Replacements in a nanobody designed against a DUF956 family protein

The target was a DUF956 family protein from Lentilactobacillus.

Target sequence: MNKLLKFQTHNPLNQFVEKQVNANLFVNQLTAMAGSLTLGNTGVEFERQFKNGFIQIPYSEIKSVEVQIIFKKFYRGIFIETNEGQRFNFVTSKTKDLVHVFNRKLPSGKVKRYVHKKKARQ

Starting nanobody, numbered sequentially along the chain: QVQLVESGGGLVQAGGSLRLSCAASGSSFRFLDIGWYRQAPGKQRDFLAVITFDGERKYADSVKGRFTISRDNAKNTAYLQMNSLKVEDTAVYYCAAANVASPGIEYWGQGTQVTVSS

The two are predicted to dock like this:
Amino acid sequence: MNKLLKFQTHNPLNQFVEKQVNANLFVNQLTAMAGSLTLGNTGVEFERQFKNGFIQIPYSEIKSVEVQIIFKKFYRGIFIETNEGQRFNFVTSKTKDLVHVFNRKLPSGKVKRYVHKKKARQ
Amino acid sequence: QVQLVESGGGLVQAGGSLRLSCAASGSSFRFLDIGWYRQAPGKQRDFLAVITFDGERKYADSVKGRFTISRDNAKNTAYLQMNSLKVEDTAVYYCAAANVASPGIEYWGQGTQVTVSS
């Protein structure tokens, strides 16, 4: 698994930026990495704030984008799953804006609401 | 697991104020998004407010300007300050939580009664 590629430099994936937002990449329930999430002409890029570490996912490698809605009202973030089986949890207040871009860039049916098994209330 | 306990409900005259508390135990509080809902008899549960783990706040239009959500991570507690209360605010008030890493799992408290008299 490679959630972040460690580089001194990298070639850009995108030539045009369509949307760029601040986001947190959550690698588990205790660890988040702040950075910039960019959706452009070719795909998704995430760069850690001020540091090495980035993720580049061409739209062609995206199996699904699952939209996180909490408390029935609040757009919270997205899960991106790649064709190779990697999953990325990006949390941002700008989730709606990202979904609009993904709906334009991805084939029908790849953007869907995150749904999970029914859970007991606590 | 996360357990939530609401407190601070009670009887108050119209125009008055109450502060509700939501004490959380269990998993890391700092990565919880916290919300407040209410349910009056015979009605559906209504969203009131949310505060994210990083402090962003949102409110239902019906309470905007009168209710304030906040959190104190050192005390593992979220709050709902309710001012200028109206008889129609009478309901059972519920605290809810979701961990940002597992957003499909929601935890709910048992609720606290708020009654506003004229």

All structures and effects described here were computed by structure prediction, and binding was never measured.

Trial 1. N99Y/G104Y changed CDR3 of the binder, where Asn99 had grazed target Gln29 and Gly104 had lain at the edge of target Tyr114, His116 and Lys119. Predicted affinity decreased, and the starting sequence remained the working design. The complex could not be modelled with confidence, so no new contacts could be assigned and the loss had no clear structural explanation.

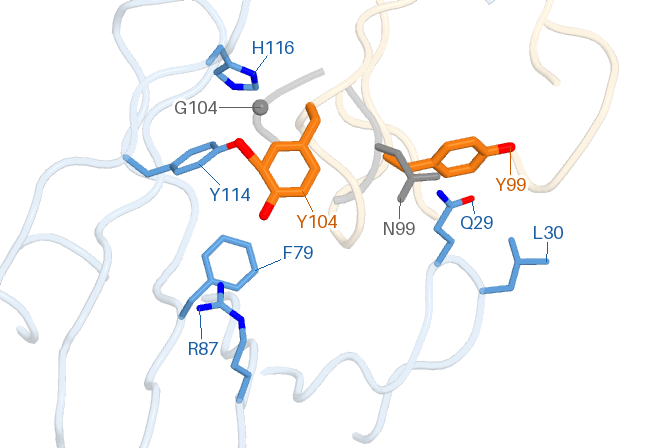
N99Y/G104Y near target Gln29, Tyr114 and His116, with old side chains in gray, new ones in orange and target residues in blue. The close-ups each come from a single predicted structure, whose polar contacts are dashed; a bond that most other predictions lack is treated as absent in the text.

Trial 2. R30K exchanged one positive side chain for another in CDR1, where Arg30 had only brushed target Leu30. The replacement was predicted to be harmless but offered no gain, and it was not kept. Lys30 made no lasting contact with the target, while binder Asp33 picked up target Phe71. Position 30 of the binder appeared to be peripheral.

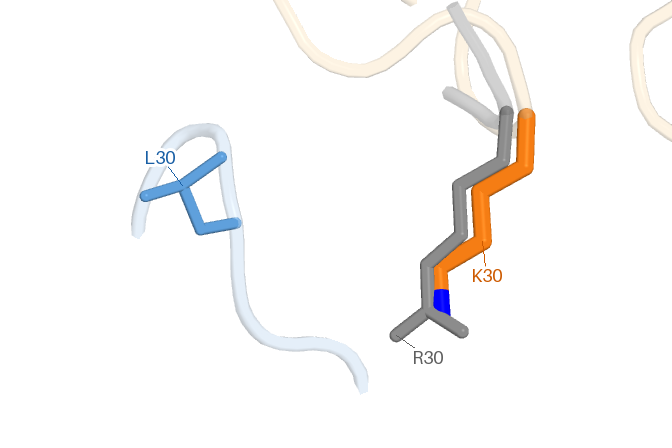
R30K beside target Leu30.

Trial 3. P103D placed a charge in CDR3, where Pro103 had rested against target Gln68 and Phe79. Predicted affinity was lower, and the proline stayed. Asp103 left both partners to pack against and hydrogen-bond with target Tyr114. The binder gained contacts with target Asn24, Ser93 and Ile70, but its Ser102 lost a hydrogen bond to target Gln29. A carboxylate was probably a poor substitute for a ring beside the nonpolar face of Phe79.

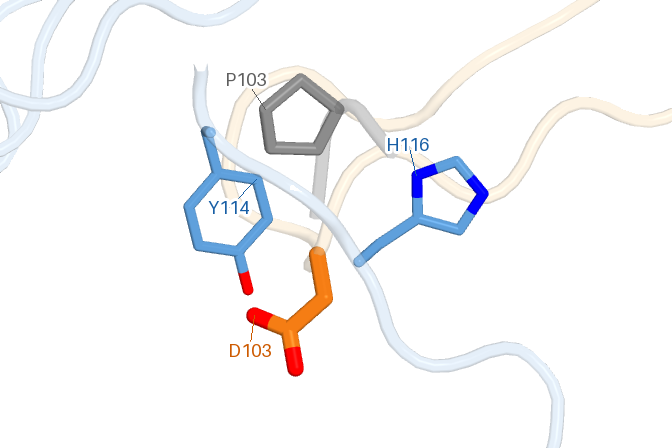
P103D near target Tyr114 and His116, with the old binder laid onto the new pose.

Trial 4. D54E lengthened an acidic CDR2 side chain that had made no consistent contact with the target. Predicted affinity increased, and this variant became the working design. Glu54 formed a salt bridge with target Arg76, which was also paired with binder Asp33, while binder Phe53 ceased to pack against that arginine. The extra methylene group probably brought the negative charge within reach.

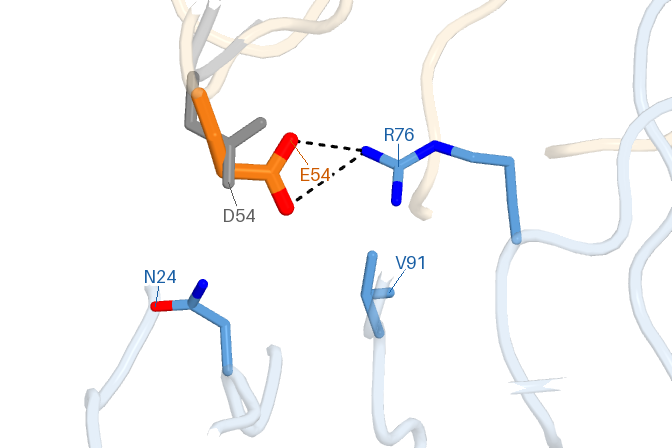
D54E with target Asn24, Arg76 and Val91.

Trial 5. F53V removed a CDR2 aromatic ring that had lain against target Phe26. The variant was predicted to bind much worse and was discarded. Val53 only skimmed target Arg76, and binder Phe31 lost its contact with target Ala32. Valine, although hydrophobic, seemed too short to reach Phe26 and replace the packing between the rings.

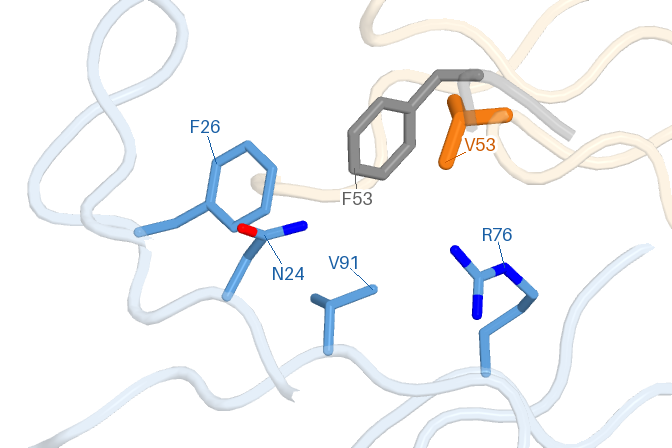
F53V among target Asn24, Phe26, Arg76 and Val91.

Trial 6. S28Y/G35E enlarged two CDR1 residues, Ser28 and Gly35, which had been in marginal contact with target Leu30 and Phe71, respectively. The pair was inferior by the score and was dropped. Tyr28 packed against Leu30, Glu35 against target Phe71 and Phe74, and binder Trp108 reached Phe71. However, binder Val50 lost Phe71 and binder Lys58 lost Phe74. A charged side chain crowded between aromatic rings was a plausible cause, although the effect of Tyr28 was not separated from it.

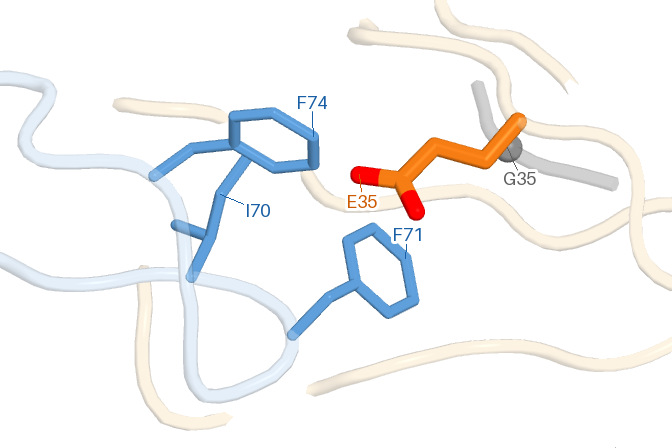
G35E beside target Ile70, Phe71 and Phe74.

Trial 7. D33V/K58H altered Asp33 in CDR1, which had packed against target Ile70 and formed a salt bridge with target Arg76, and Lys58 in CDR2, which had leaned on target Phe74. Predicted affinity fell sharply, so neither replacement was retained. Val33 touched target Phe71 in place of the former partners, and His58 scarcely reached Phe74. Loss of the salt bridge was the likeliest reason, though a contribution from His58 could not be excluded.

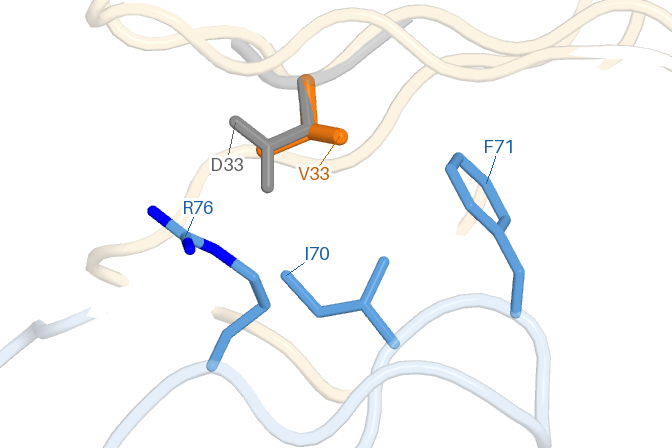
D33V with target Ile70, Phe71 and Arg76.

Trial 8. F31L/D33L put leucine at two CDR1 positions. Phe31 had covered target Phe26, Leu30 and Ala32, and Asp33 had engaged target Ile70 and Arg76. The combination was predicted to be very harmful and was set aside. No reliable binding pose emerged, so the leucines' contacts were unknown. Removing an aromatic ring and a partner for Arg76 together may have left CDR1 poorly anchored.

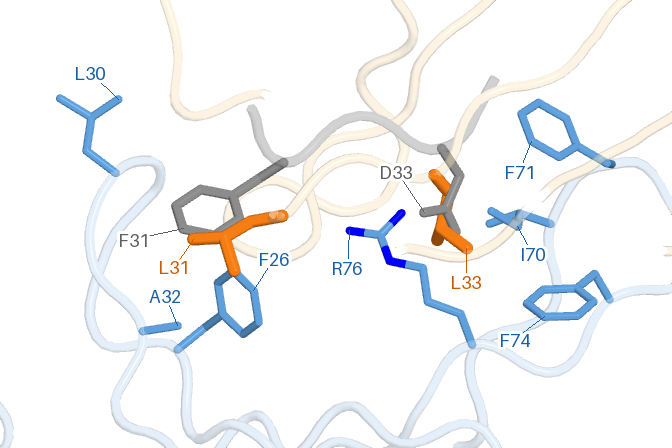
F31L/D33L with target Phe26, Leu30, Ala32, Ile70 and Arg76.

Trial 9. N99Y was tested alone, replacing the CDR3 asparagine that had lightly touched target Gln29. Predicted affinity was lower, and Asn99 was kept. Tyr99 packed against Gln29 with no other change at the interface, so the contacts did not explain the decrease. The result suggested that this replacement had contributed to the loss in trial 1.

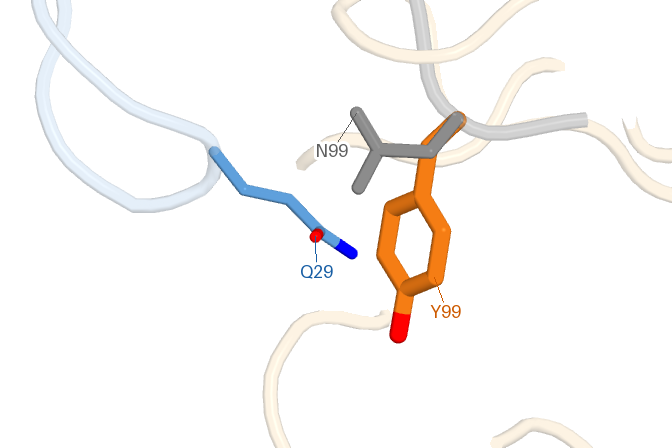
N99Y beside target Gln29.

Trial 10. I34D/F53N made two hydrophobic residues polar: Ile34 in CDR1, which had grazed target Phe71, and Phe53 in CDR2, which had packed against target Phe26. This variant was predicted to bind worse and was not adopted. Asp34 remained at the fringe of Phe71, while Asn53 gave up Phe26 for a hydrogen bond to target Arg76. Binder Asp33 gained packing against Arg76, and binder Phe31 again lost target Ala32. As in trial 5, the missing ring may have mattered, but so may the charge at position 34, which usually faces the nanobody core.

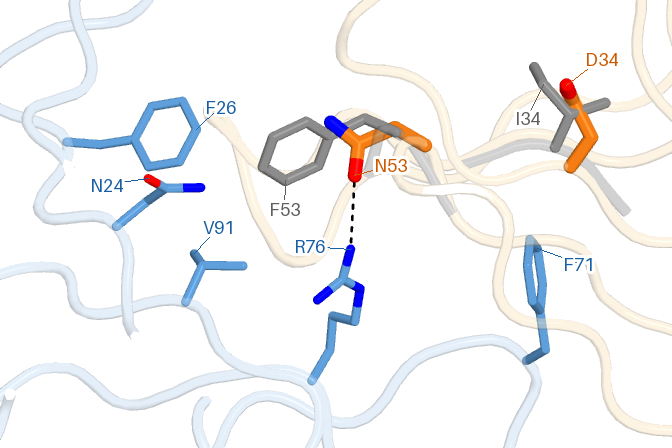
I34D/F53N with target Asn24, Phe26, Phe71 and Arg76.

Trial 11. E54Q neutralized the CDR2 glutamate that had formed a salt bridge with target Arg76, while nearly preserving its shape. A large decrease in predicted affinity followed, and Glu54 stayed. Gln54 made only faint contact with target Asn24 and Arg76. Binder Phe53 gained target Arg76 and Val91, whereas binder Val100 lost Val91. Together with trial 4, this indicated that the position needed both the length and the charge of glutamate.

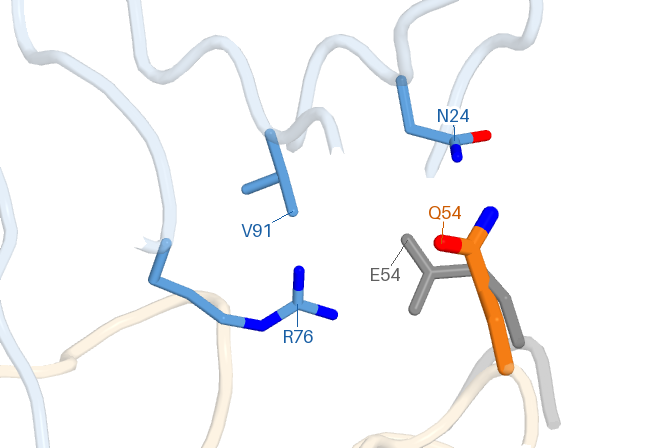
E54Q with target Asn24, Arg76 and Val91.

Trial 12. F31L/T52P changed Phe31 in CDR1, which had contacted target Phe26, Leu30 and Ala32, and Thr52 in CDR2, which had rested on target Arg76. The variant was far inferior by the score and was abandoned. Leu31 held Phe26 and Leu30 but not Ala32, and Pro52 had no stable target contact. The backbone of binder Val100 gained a hydrogen bond to Arg76, but the salt bridge from binder Glu54 disappeared. Proline may have bent CDR2 and displaced the glutamate, although the smaller residue at position 31 could also have been costly.

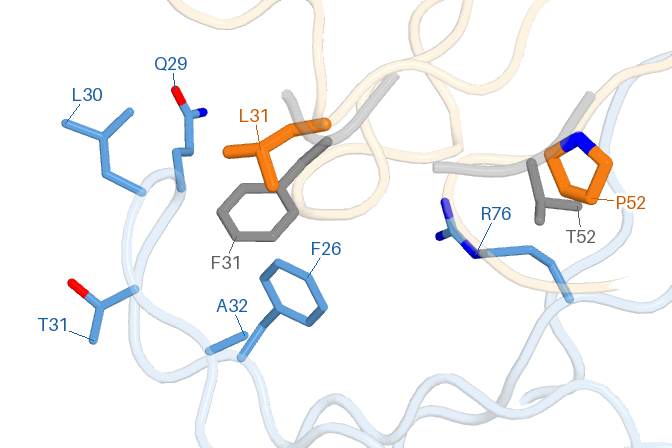
F31L/T52P with target Phe26, Leu30, Ala32 and Arg76.

Trial 13. G35P replaced the CDR1 glycine that had lain just within reach of target Phe71. Predicted affinity was much lower, and the working design was unchanged. Pro35 packed against Phe71 and binder Phe53 gained target Val91, but binder Thr52 lost target Arg76. These small changes hardly accounted for the loss. Proline, which restricts the backbone and lacks an amide hydrogen, may have disturbed the binder's own strand.

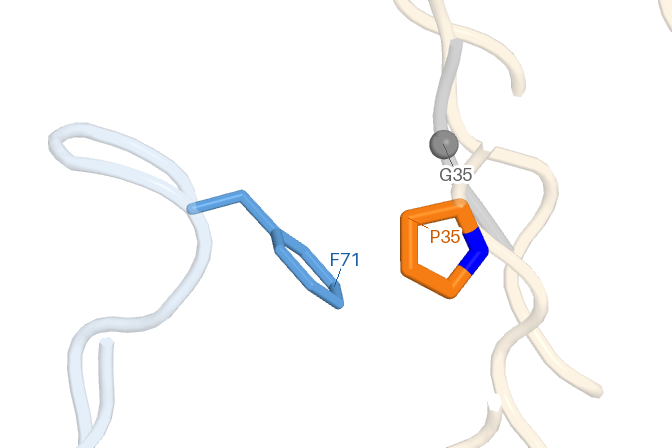
G35P beside target Phe71.

Trial 14. G35F introduced a large aromatic side chain at the same glycine next to target Phe71. It was predicted to be strongly harmful and was rejected. The binder shifted on the target, leaving Phe35 without a persistent contact. Binder Asp33 lost target Ile70, and binder Phe47 and Val50 lost target Phe74, although binder Phe53 and Glu54 made new contacts. The ring probably occupied space that Phe71 required.

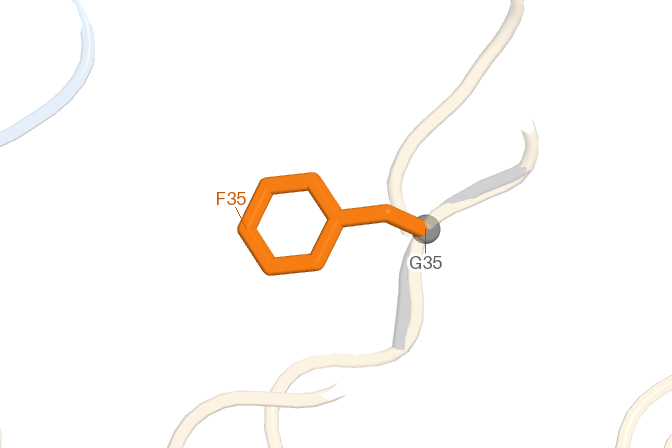
G35F, with the old binder laid onto the new pose and no target residue close enough to be drawn.

Trial 15. S28W/P103Y placed aromatic residues in CDR1 and CDR3. Ser28 had brushed target Leu30, and Pro103 had packed against target Gln68, Phe79 and Tyr114. Predicted affinity was essentially unchanged, and the pair was not carried forward. Trp28 lay against target Gln29 and Leu30, while Tyr103 kept Phe79 and Tyr114 and exchanged Gln68 for target Asn89. Binder Asp33 gained packing against target Arg76, but binder Val50 and Lys58 lost target Phe71 and Phe74, respectively. The gains and losses may have cancelled.

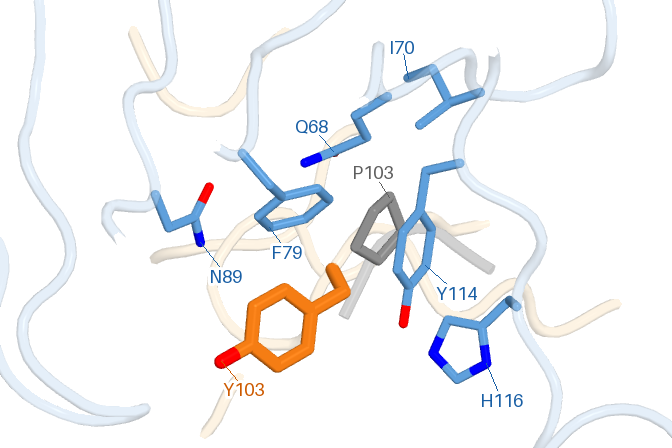
P103Y among target Gln68, Phe79, Asn89 and Tyr114.

Trial 16. G35S added a small polar side chain to the CDR1 glycine bordering target Phe71. It was predicted to be neutral, so the working design kept its glycine. Ser35 packed against Phe71 without altering other contacts. The site evidently had room for a small residue, though a hydroxyl group may have gained little beside a nonpolar ring.

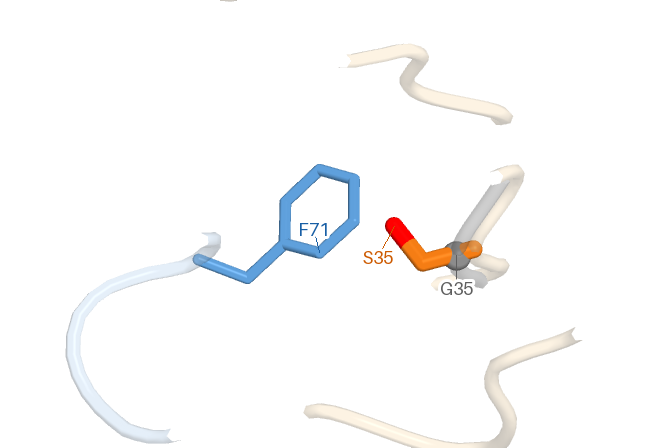
G35S beside target Phe71.

Trial 17. K58N/I105Y changed Lys58 in CDR2, which had packed against target Phe74, and Ile105 in CDR3, which had packed against target His116. Predicted affinity was higher, and both replacements entered the working design. Asn58 only grazed Phe74, whereas Tyr105 maintained the contact with His116. Binder Phe53 gained target Asn24, and binder Ser102 lost its hydrogen bond to target Gln29. Tyrosine may have suited the histidine ring, or removing a positive charge near target Lys73 may have helped, but neither replacement was tested alone.

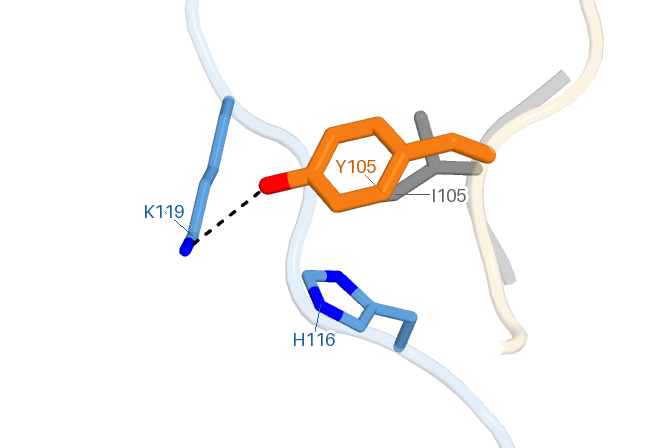
I105Y near target His116 and Lys119.

Trial 18. G35A/V100P altered Gly35, at the edge of target Phe71, and Val100 in CDR3, which had packed against target Phe26, Arg76 and Val91 and made a backbone hydrogen bond to target Asn89. The variant was predicted to bind better and became the working design. Ala35 packed against Phe71. Pro100 kept Arg76 and Val91, left Phe26 and formed a backbone hydrogen bond to target Gln68. Binder Ala101 took over the bond to Asn89 and left target Gln29, whose backbone now bonded to binder Asn99; binder Phe53 also gained Val91. A methyl group may have filled the small gap beside Phe71, and proline may have stiffened CDR3 in a favorable shape, but their shares were unresolved.

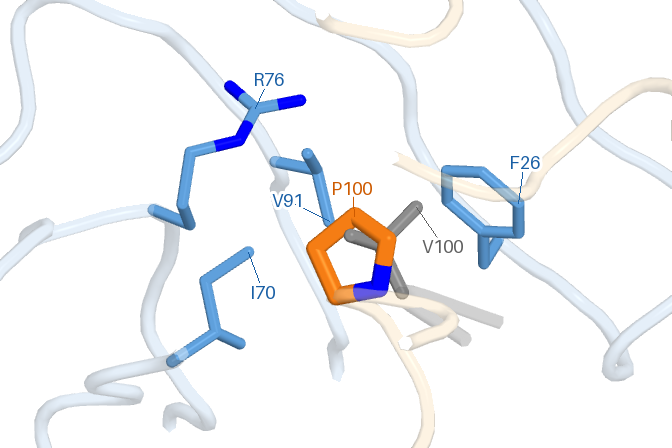
V100P with target Phe26, Ile70, Arg76 and Val91.

The best design overall carried G35A/D54E/K58N/V100P/I105Y. It was predicted to bind far better than the starting nanobody, and its interface was modelled with confidence.

Final sequence: QVQLVESGGGLVQAGGSLRLSCAASGSSFRFLDIAWYRQAPGKQRDFLAVITFEGERNYADSVKGRFTISRDNAKNTAYLQMNSLKVEDTAVYYCAAANPASPGYEYWGQGTQVTVSS

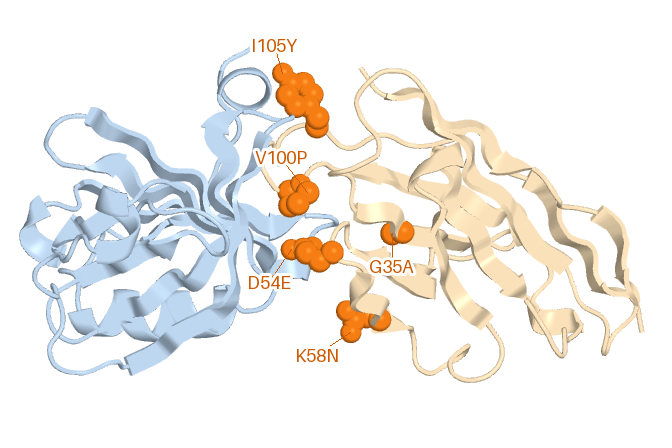
The whole final complex, with the target in pale blue, the binder in pale orange and side chains that differ from the start as orange spheres.

For this target, the predictions favored acidic partners for Arg76, set between areas of hydrophobic packing. Binder Asp33 and Glu54 supplied the salt bridges, with the clearest evidence at position 54, where neither aspartate nor glutamine matched glutamate. They also favored aromatic rings against target Phe26, from binder Phe53 and probably Phe31, whose replacement was never isolated. Target Phe71 was surrounded by binder Ala35, Val50, Ala96, Ala98 and Glu106, and target Phe74 by binder Phe47 and Val50; position 35 accommodated only glycine, serine or alanine among the residues tried. In CDR3, the preferred design had Pro100 against target Arg76 and Val91, a ring at position 103 against target Phe79 and Tyr114, Tyr105 beside target His116, and hydrogen bonds to target Gln29, Gln68 and Asn89.

The predictions argued against removing either acid, shrinking Phe53, or placing proline or a bulky residue at binder position 35. Tyrosine at 99 and aspartate at 103 were also disfavored, as was proline at 52 in the one combination tested. Added contacts alone did not ensure higher predicted affinity, particularly when existing salt bridges or aromatic packing were lost in exchange.